Biochemist: What surface of the transcriptional regulator MraZ does this minibinder cover?

Target: MTINQDTFTGEFSFTIDAKGRVNIPAKFRQSLAPENDQTFVITRGMDPCIWVYPLTAWQIIEDDLKDLSAISGINRSFIRNTVRYASSVTFDKQGRIMLSTNLLEYSHLKKDALIIGMVNKIEIWDPSILAKVDQQNLKMDSSEYDELADKIIL

Starting binder: HLSSEERLRAALRADLIPMLKRFQKEEFQATIDEAEAGGGESAEETARELAELSGEFKDTLAQLRQ

In silico complex, binder last:
């Protein structure tokens, strides 16, 4: 494995077209190792964004999910929640991928998209949502977590 | 020091752990909301349900971290 394969860094700005397609930067497409067969898996991010994995990286996530005991209803619900919005996409001749309506709605993407390398994955953000989340993360402290914990522990 | 492969798997698990914690938070909140809406459920019953959920999530987290 070379040090640069399936590794993504940098920030790029593109527009989403009327069909919900967005360009993936040439730098990121060229970093995708051949065993991925030009395929990403897109899913909901932890924040209101889209997470984009190389196919082979997503398969590692799937292997970890398979190790969870299926007897547990919590495990089944967690697995379902994690994978239900995931889908494989290939980029077209112009280097674009199709974003599903569900992912566009979840991420609040409209016209402009920021495409950000996160080392082992790519994130796709609406610029205003990213700014809001970054500001909330700087302000988010133990108070929100403590409020939830107080409700649970009391 | 971890190998490159071990670092990749650890990084991908790092994405799953916050997802599990968000799912746990949502399930805990749903349990609290149900108790508040129900009006008759005692604080002891709610605490017992939350403790059971907490135990199940700890088991899942342990499985994920193996």
């Amino acid at each position: 494995m070379t040090i640069n394969q399936d590794t993504f860094t940098g920030e790029f700005s593109f527009t989403i077209d009327a069909k919900g397609r967005v360009n993936i930067p040439a730098k990121f497409r060229q970093s995708l190792a051949p065993e991925n067969d030009q395929t990403f898996v897109i899913t909901r991010g932890m924040d209101p964004c889209i997470w984009v994995y190389p196919l082979t990286a997503w398969q590692i996530i799937e292997d970890d999910l398979k190790d969870l005991s299926a007897i547990s209803g919590i495990n089944r619900s967690f697995i379902r929640n994690t994978v239900r919005y995931a889908s494989s996409v290939t980029f077209d001749k112009q280097g674009r991928i199709m974003l599903s309506t569900n992912l566009l709605e979840y991420s609040h993407l409209k016209k402009d998209a920021l495409i950000i390398g996160m080392v082992n994955k790519i994130e796709i953000w609406d610029p205003s949502i990213l700014a809001k989340v970054d500001q909330q993360n700087l302000k988010m402290d133990s108070s929100e977590y403590d409020e939830l914990a107080d409700k649970i522990i009391l | 020091h971890l190998s490159s492969e071990e670092r990749l798997r650890a990084a991908l698990r790092a994405d799953l752990i916050p997802m599990l914690k968000r799912f746990q938070k949502e399930e805990f909140q749903a349990t609290i909301d149900e108790a508040e809406a129900g009006g008759g459920e005692s604080a002891e019953e709610t605490a017992r349900e939350l403790a059971e959920l907490s135990g199940e999530f700890k088991d899942t987290l342990a499985q994920l971290r193996q």

Structural biologist: A largely hydrophobic patch with polar edges. The binder's first helix lies across the target's Trp51, Tyr53, Ile60, Ile61 and Phe78, while its second reaches the target's Ile74 and Asn75. All structures and binding outcomes here are computed, not measured.

Biochemist: Taking that binder as the parent, what do Arg13 to Leu and Leu20 to Asn do together?

Structural biologist: Predicted affinity falls. In the parent's first helix, Arg13 forms a salt bridge with the target's Asp64, and Leu20 rests against its Phe78. The mutant has no reliable modelled placement, and either substitution could be responsible.

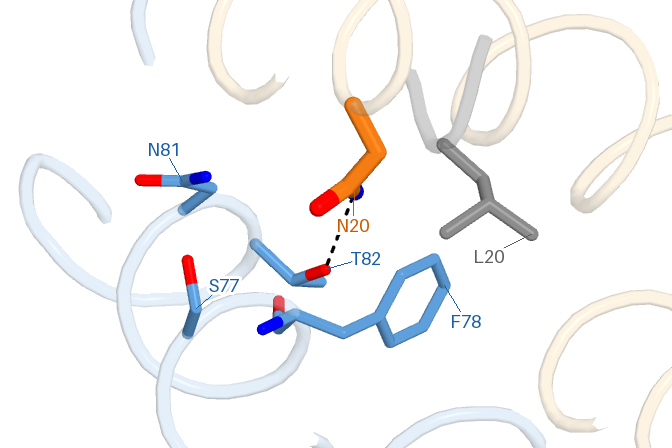
Leu20 to Asn near Phe78 and Asn81, with the old side chain gray, the new one orange and target residues blue. These views use one predicted model apiece and draw its polar contacts as dashes; a bond that most other predictions lack is treated as absent in the text.

Biochemist: What about Phe28 to Thr with Gln63 to Glu?

Structural biologist: The pair is predicted to be helpful and becomes the parent. Thr28 gives up phenylalanine's contact with the target's Ile152. Glu63, in the second helix, keeps the hydrogen bonds to the target's Asn75 and Ser69 backbone and adds packing against Leu68. This mutant cannot apportion the credit.

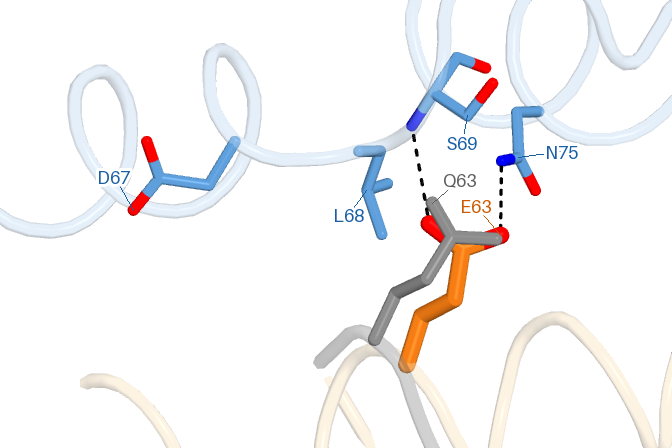
Gln63 to Glu beside the target's Leu68, Ser69 and Asn75.

Biochemist: And Arg9 to Tyr, in the first helix?

Structural biologist: It is far less likely to bind, by the model. Arginine lies against the target's Ile60 and pairs with its Asp64. Tyrosine is rigid and uncharged, so probably cannot do both, though its complex is too uncertain to inspect.

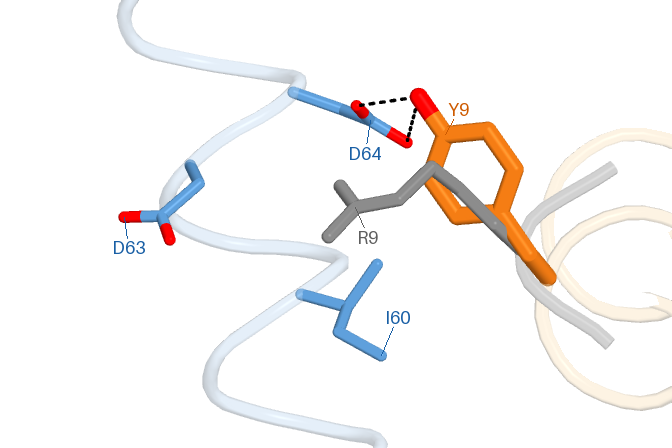
Arg9 to Tyr near the target's Ile60 and Asp64.

Biochemist: How does Glu56 to Trp fare?

Structural biologist: It scores below the parent. Tryptophan keeps the contact with the target's Ile74, reaches Phe78 and hydrogen bonds to Asn75. But the binder's Phe57, Thr60 and Glu63 lose contacts, suggesting that the large ring displaces its second-helix neighbours.

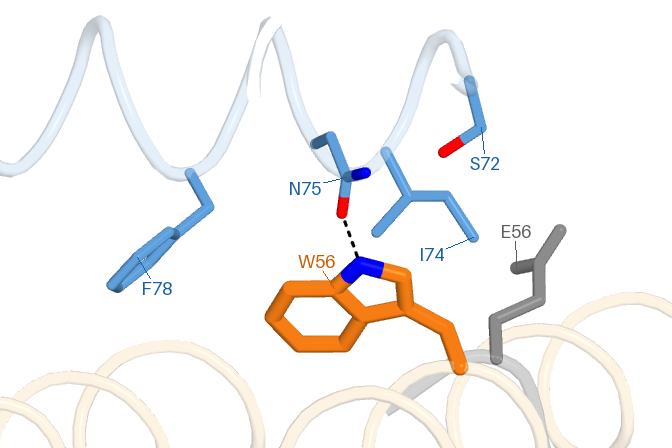
Glu56 to Trp beside the target's Ile74, Asn75 and Phe78.

Biochemist: Leu53 to Gln, in that same helix?

Structural biologist: That is predicted to be harmful. Leucine packs against the target's Ile74, whereas polar glutamine makes no lasting contact.

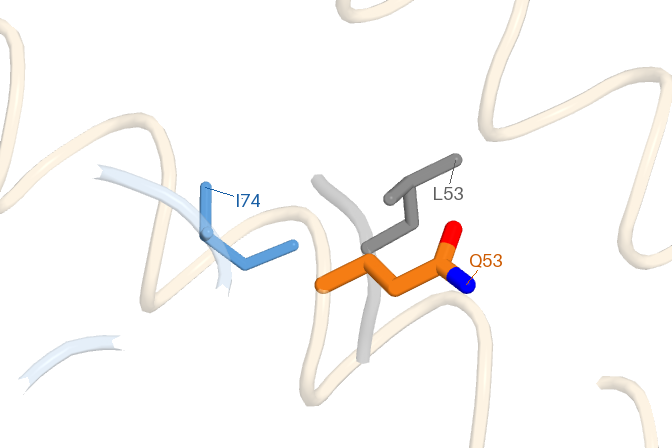
Leu53 to Gln near the target's Ile74.

Biochemist: And Leu53 to Val?

Structural biologist: Predicted affinity falls here too. Valine is hydrophobic but shorter, and also loses the target's Ile74. The position seems to need both reach and a nonpolar tip.

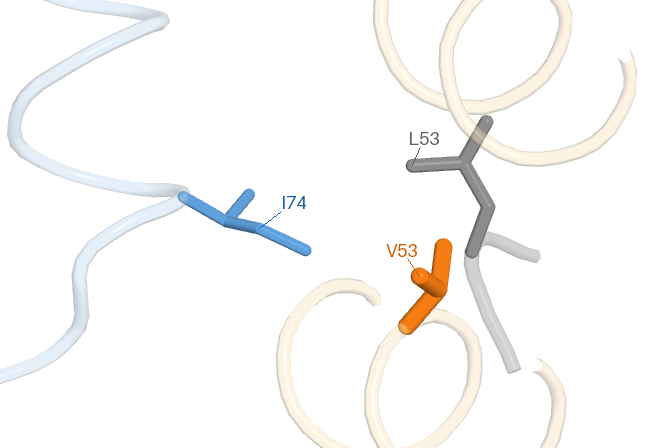
Leu53 to Val near the target's Ile74.

Biochemist: What happens with Arg13 to Asp?

Structural biologist: The mutant is predicted to bind much worse. The salt bridge to the target's Asp64 gives way to neighbouring negative charges. Repulsion probably outweighs the contacts gained elsewhere, with the target's Asn120 and Met46.

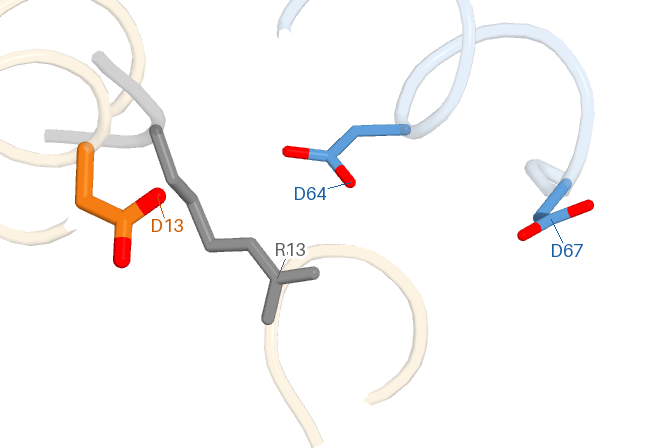
Arg13 to Asp beside the target's Asp64 and Asp67.

Biochemist: And Glu63 to Lys?

Structural biologist: It is predicted to be harmless, with no real gain, so the parent stays. Lysine loses the hydrogen bonds to the target's Ser69 and Asn75 but lies along Asp67, Leu68 and Ile71, which may compensate.

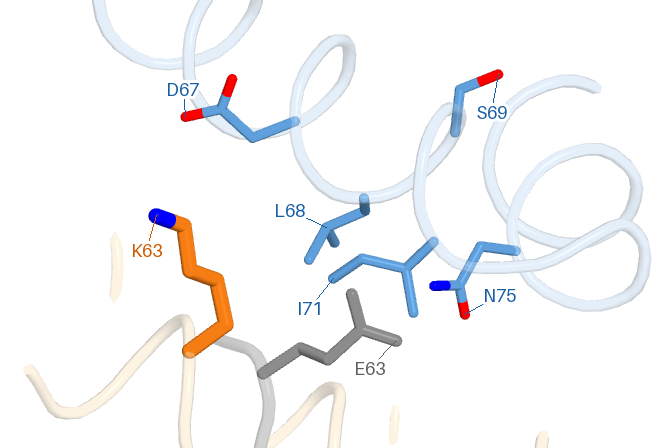
Glu63 to Lys among the target's Asp67, Leu68, Ser69, Ile71 and Asn75.

Biochemist: What of Glu56 to Ile with Thr60 to Gln?

Structural biologist: Together they score below the parent. Ile56 still touches the target's Ile74, and Gln60 still hydrogen bonds to its Asn75, adding some packing. However, the binder's Glu63 loses its hydrogen bonds. Longer Gln60 might compete for Asn75, but neither substitution is tested alone.

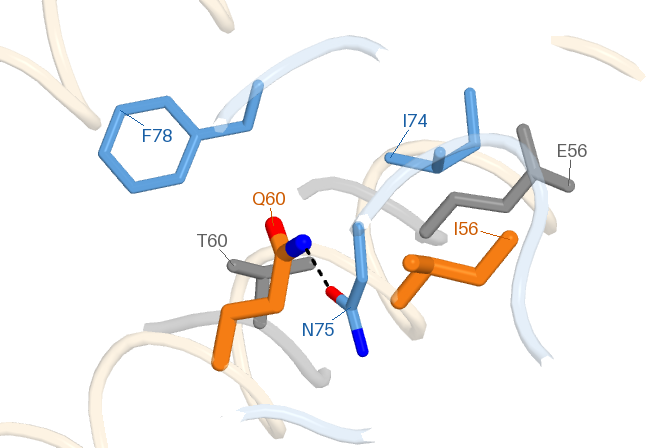
Thr60 to Gln and Glu56 to Ile near the target's Ile74, Asn75 and Phe78.

Biochemist: Arg9 to Met with Asp15 to Glu?

Structural biologist: Predicted affinity falls sharply, and the model cannot place the binder with confidence. Methionine lacks arginine's charge for the target's Asp64. Asp15, in the first helix, touches the target's Trp51, hydrogen bonds to Tyr53 and pairs with Lys121, an arrangement that longer glutamate might upset. Either could be the cause.

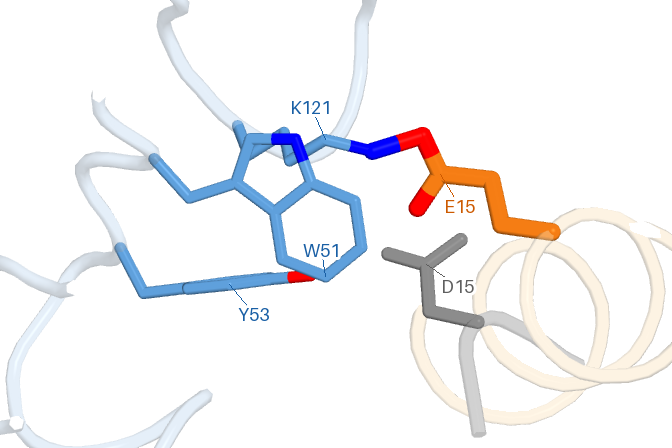
Asp15 to Glu beside the target's Trp51, Tyr53 and Lys121.

Biochemist: What does Glu56 to Gln do?

Structural biologist: It is more likely to bind, by the model, and becomes the parent. Packing against the target's Ile74 persists, and elsewhere the binder's Glu26 gains a salt bridge to the target's Arg44. A neutral side chain of glutamate's shape may sit more comfortably beside hydrophobic Ile74.

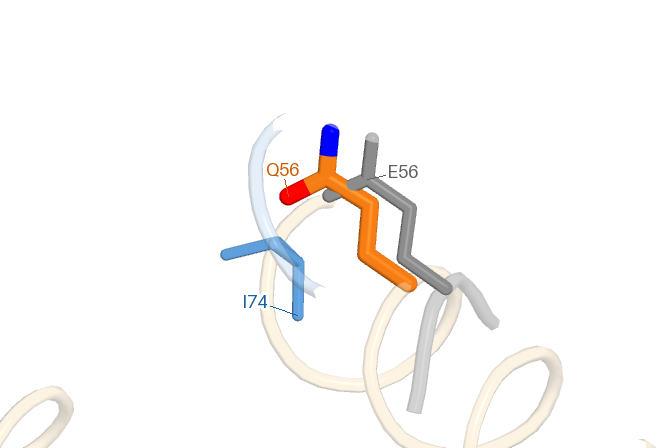
Glu56 to Gln beside the target's Ile74.

Biochemist: And Arg22 to Gln?

Structural biologist: Predicted affinity falls. From the first helix, arginine hydrogen bonds to the target's backbone at Arg44 and Gly45 and packs against Arg44 and Tyr106. Glutamine only grazes Met46, apparently too short to replace those interactions.

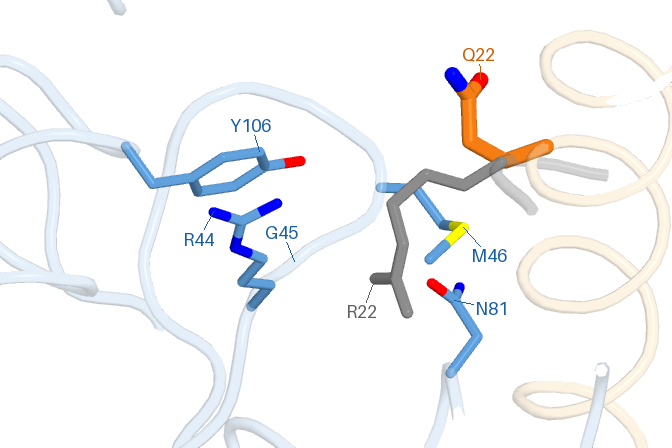
Arg22 to Gln near the target's Arg44, Gly45, Met46 and Tyr106.

Biochemist: Suppose Lys21 to Phe accompanies Arg22 to Gln?

Structural biologist: That also scores below the parent. Lys21 has no stable partner, while phenylalanine reaches the target's Leu148 and Ile152. Gln22 rests on the target's Met46, but the new packing seemingly cannot make up for arginine's lost hydrogen bonds.

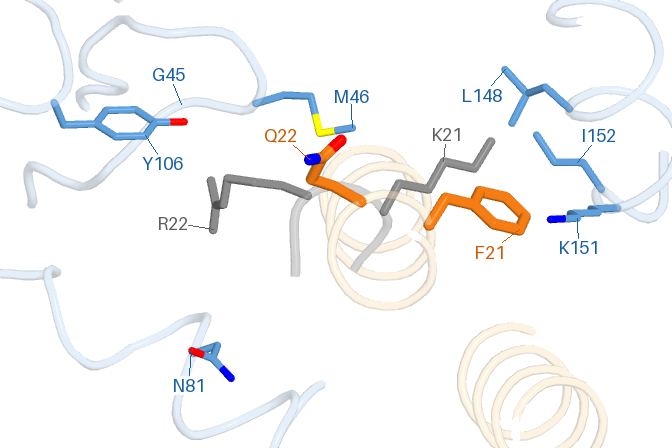
Arg22 to Gln and Lys21 to Phe near the target's Met46, Leu148 and Ile152.

Biochemist: Lys25 to Arg?

Structural biologist: Predicted affinity is about unchanged, and the parent stays. Lysine makes no persistent contact and arginine merely brushes the target's Met46 and Ile153, as befits a peripheral first-helix position.

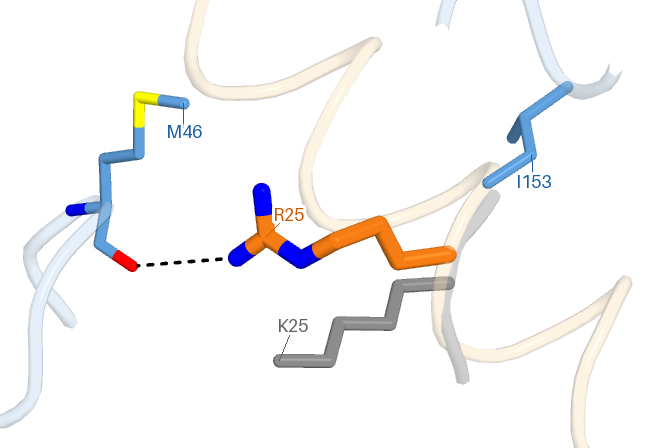
Lys25 to Arg near the target's Met46 and Ile153.

Biochemist: How about Phe23 to Ala?

Structural biologist: It is predicted to bind worse. This first-helix ring covers the target's Ser77, Phe78 and Asn81, while alanine retains only Phe78. The binder shifts, and its Gln56 and Thr60 lose contacts, so the ring probably helps seat both helices.

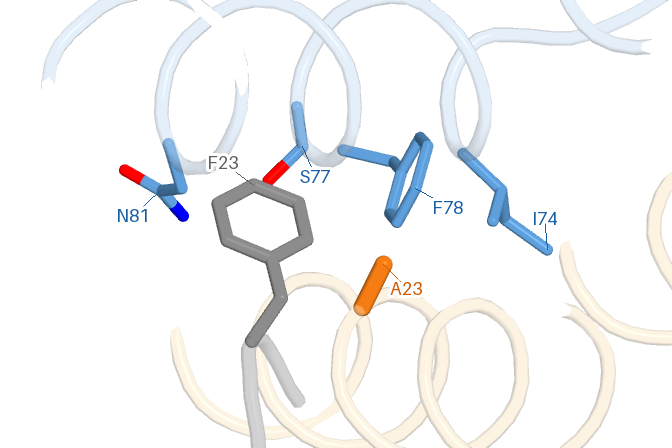
Phe23 to Ala beside the target's Ser77, Phe78 and Asn81.

Biochemist: And Glu63 to Gln, restoring the starting residue?

Structural biologist: The reversal is predicted to be harmful. Both residues touch the target's Leu68 and hydrogen bond to Ser69 and Asn75, so local contacts don't explain it. Glutamate is favored over glutamine in this parent, but lysine's earlier result argues against a simple need for negative charge.

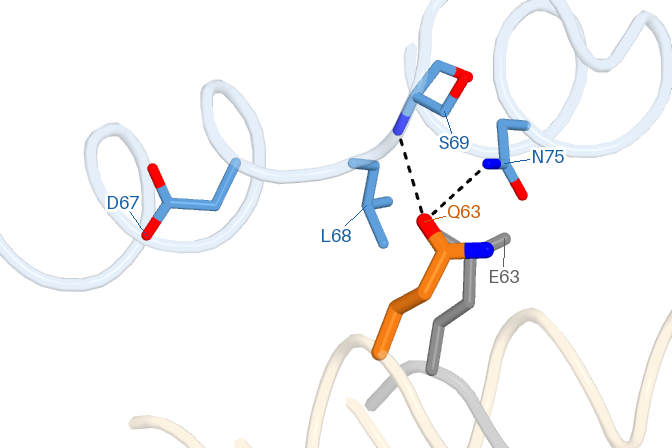
Glu63 to Gln beside the target's Leu68, Ser69 and Asn75.

Biochemist: What about Phe23 to Trp with Leu64 to Glu?

Structural biologist: That mutant scores far below the parent. Trp23 touches the same target residues as phenylalanine, while Glu64, in the second helix, loses leucine's packing against the target's Leu68. The binder shifts. Extra bulk, a charge replacing a hydrophobic contact, or both could be responsible.

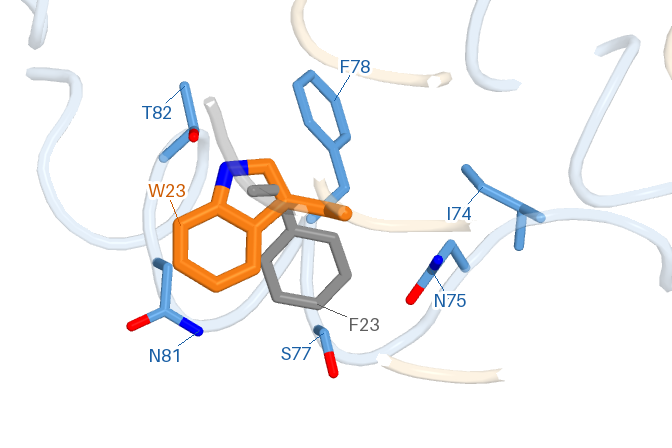
Phe23 to Trp beside the target's Ser77, Phe78 and Asn81.

Biochemist: And Pro18 to Gly?

Structural biologist: Predicted affinity rises greatly, making this the parent. Proline packs against the target's Met46 and Trp51, whereas glycine scarcely reaches Met46. Yet the binder's Leu8, Asp15 and Leu16 gain packing against the target's Ile60, Lys121 and Phe78, respectively. Removing a rigid ring from within the first helix may let it settle better. The binder's Glu26 loses its salt bridge, which therefore looks dispensable.

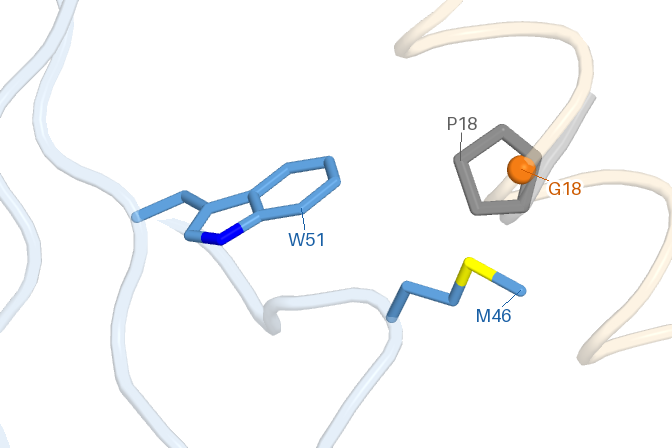
Pro18 to Gly near the target's Met46 and Trp51.

Biochemist: Which design comes out best overall?

Structural biologist: That one, carrying Pro18 to Gly, Phe28 to Thr, Glu56 to Gln and Gln63 to Glu. It is predicted to bind far better than the starting binder, with a confidently modelled interface.

Final binder: HLSSEERLRAALRADLIGMLKRFQKEETQATIDEAEAGGGESAEETARELAELSGQFKDTLAELRQ

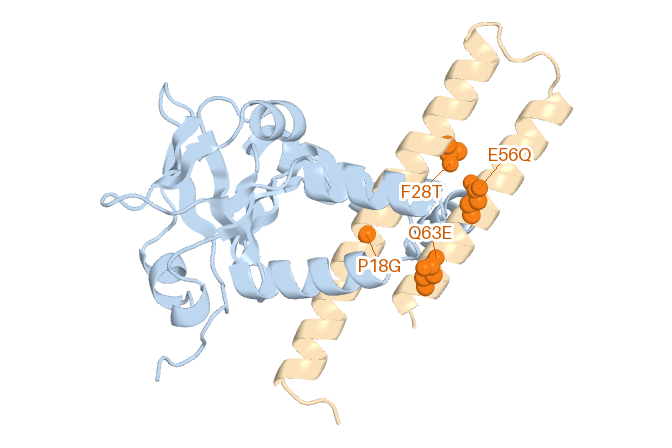
The final complex, with the target pale blue, the binder pale orange and side chains that differ from the start as orange spheres.

Biochemist: So what does MraZ want from a binder?

Structural biologist: The predictions favor a hydrophobic first-helix face, with Leu12, Leu16, Met19, Leu20 and Phe23 covering the target from Tyr53 and Ile61 to Phe78, though only Phe23 is varied alone. Around it, they favor arginines at binder positions 9 and 13 near the target's Ile60 and Asp64, Arg22 reaching the target's backbone at Gly45, and glycine over proline at 18. The binder's Asp15 links the target's Tyr53 and Lys121, but is never tested separately.

In the second helix, they favor Leu53 and Gln56 by the target's Ile74, and glutamate at 63, where lysine is also tolerated. The binder's Thr60 and Leu64 remain against the target's Asn75 and Leu68. The predictions argue against an acid facing the target's Asp64, a bulky ring at binder position 56, and shortening the binder's Arg22, Phe23 or Leu53.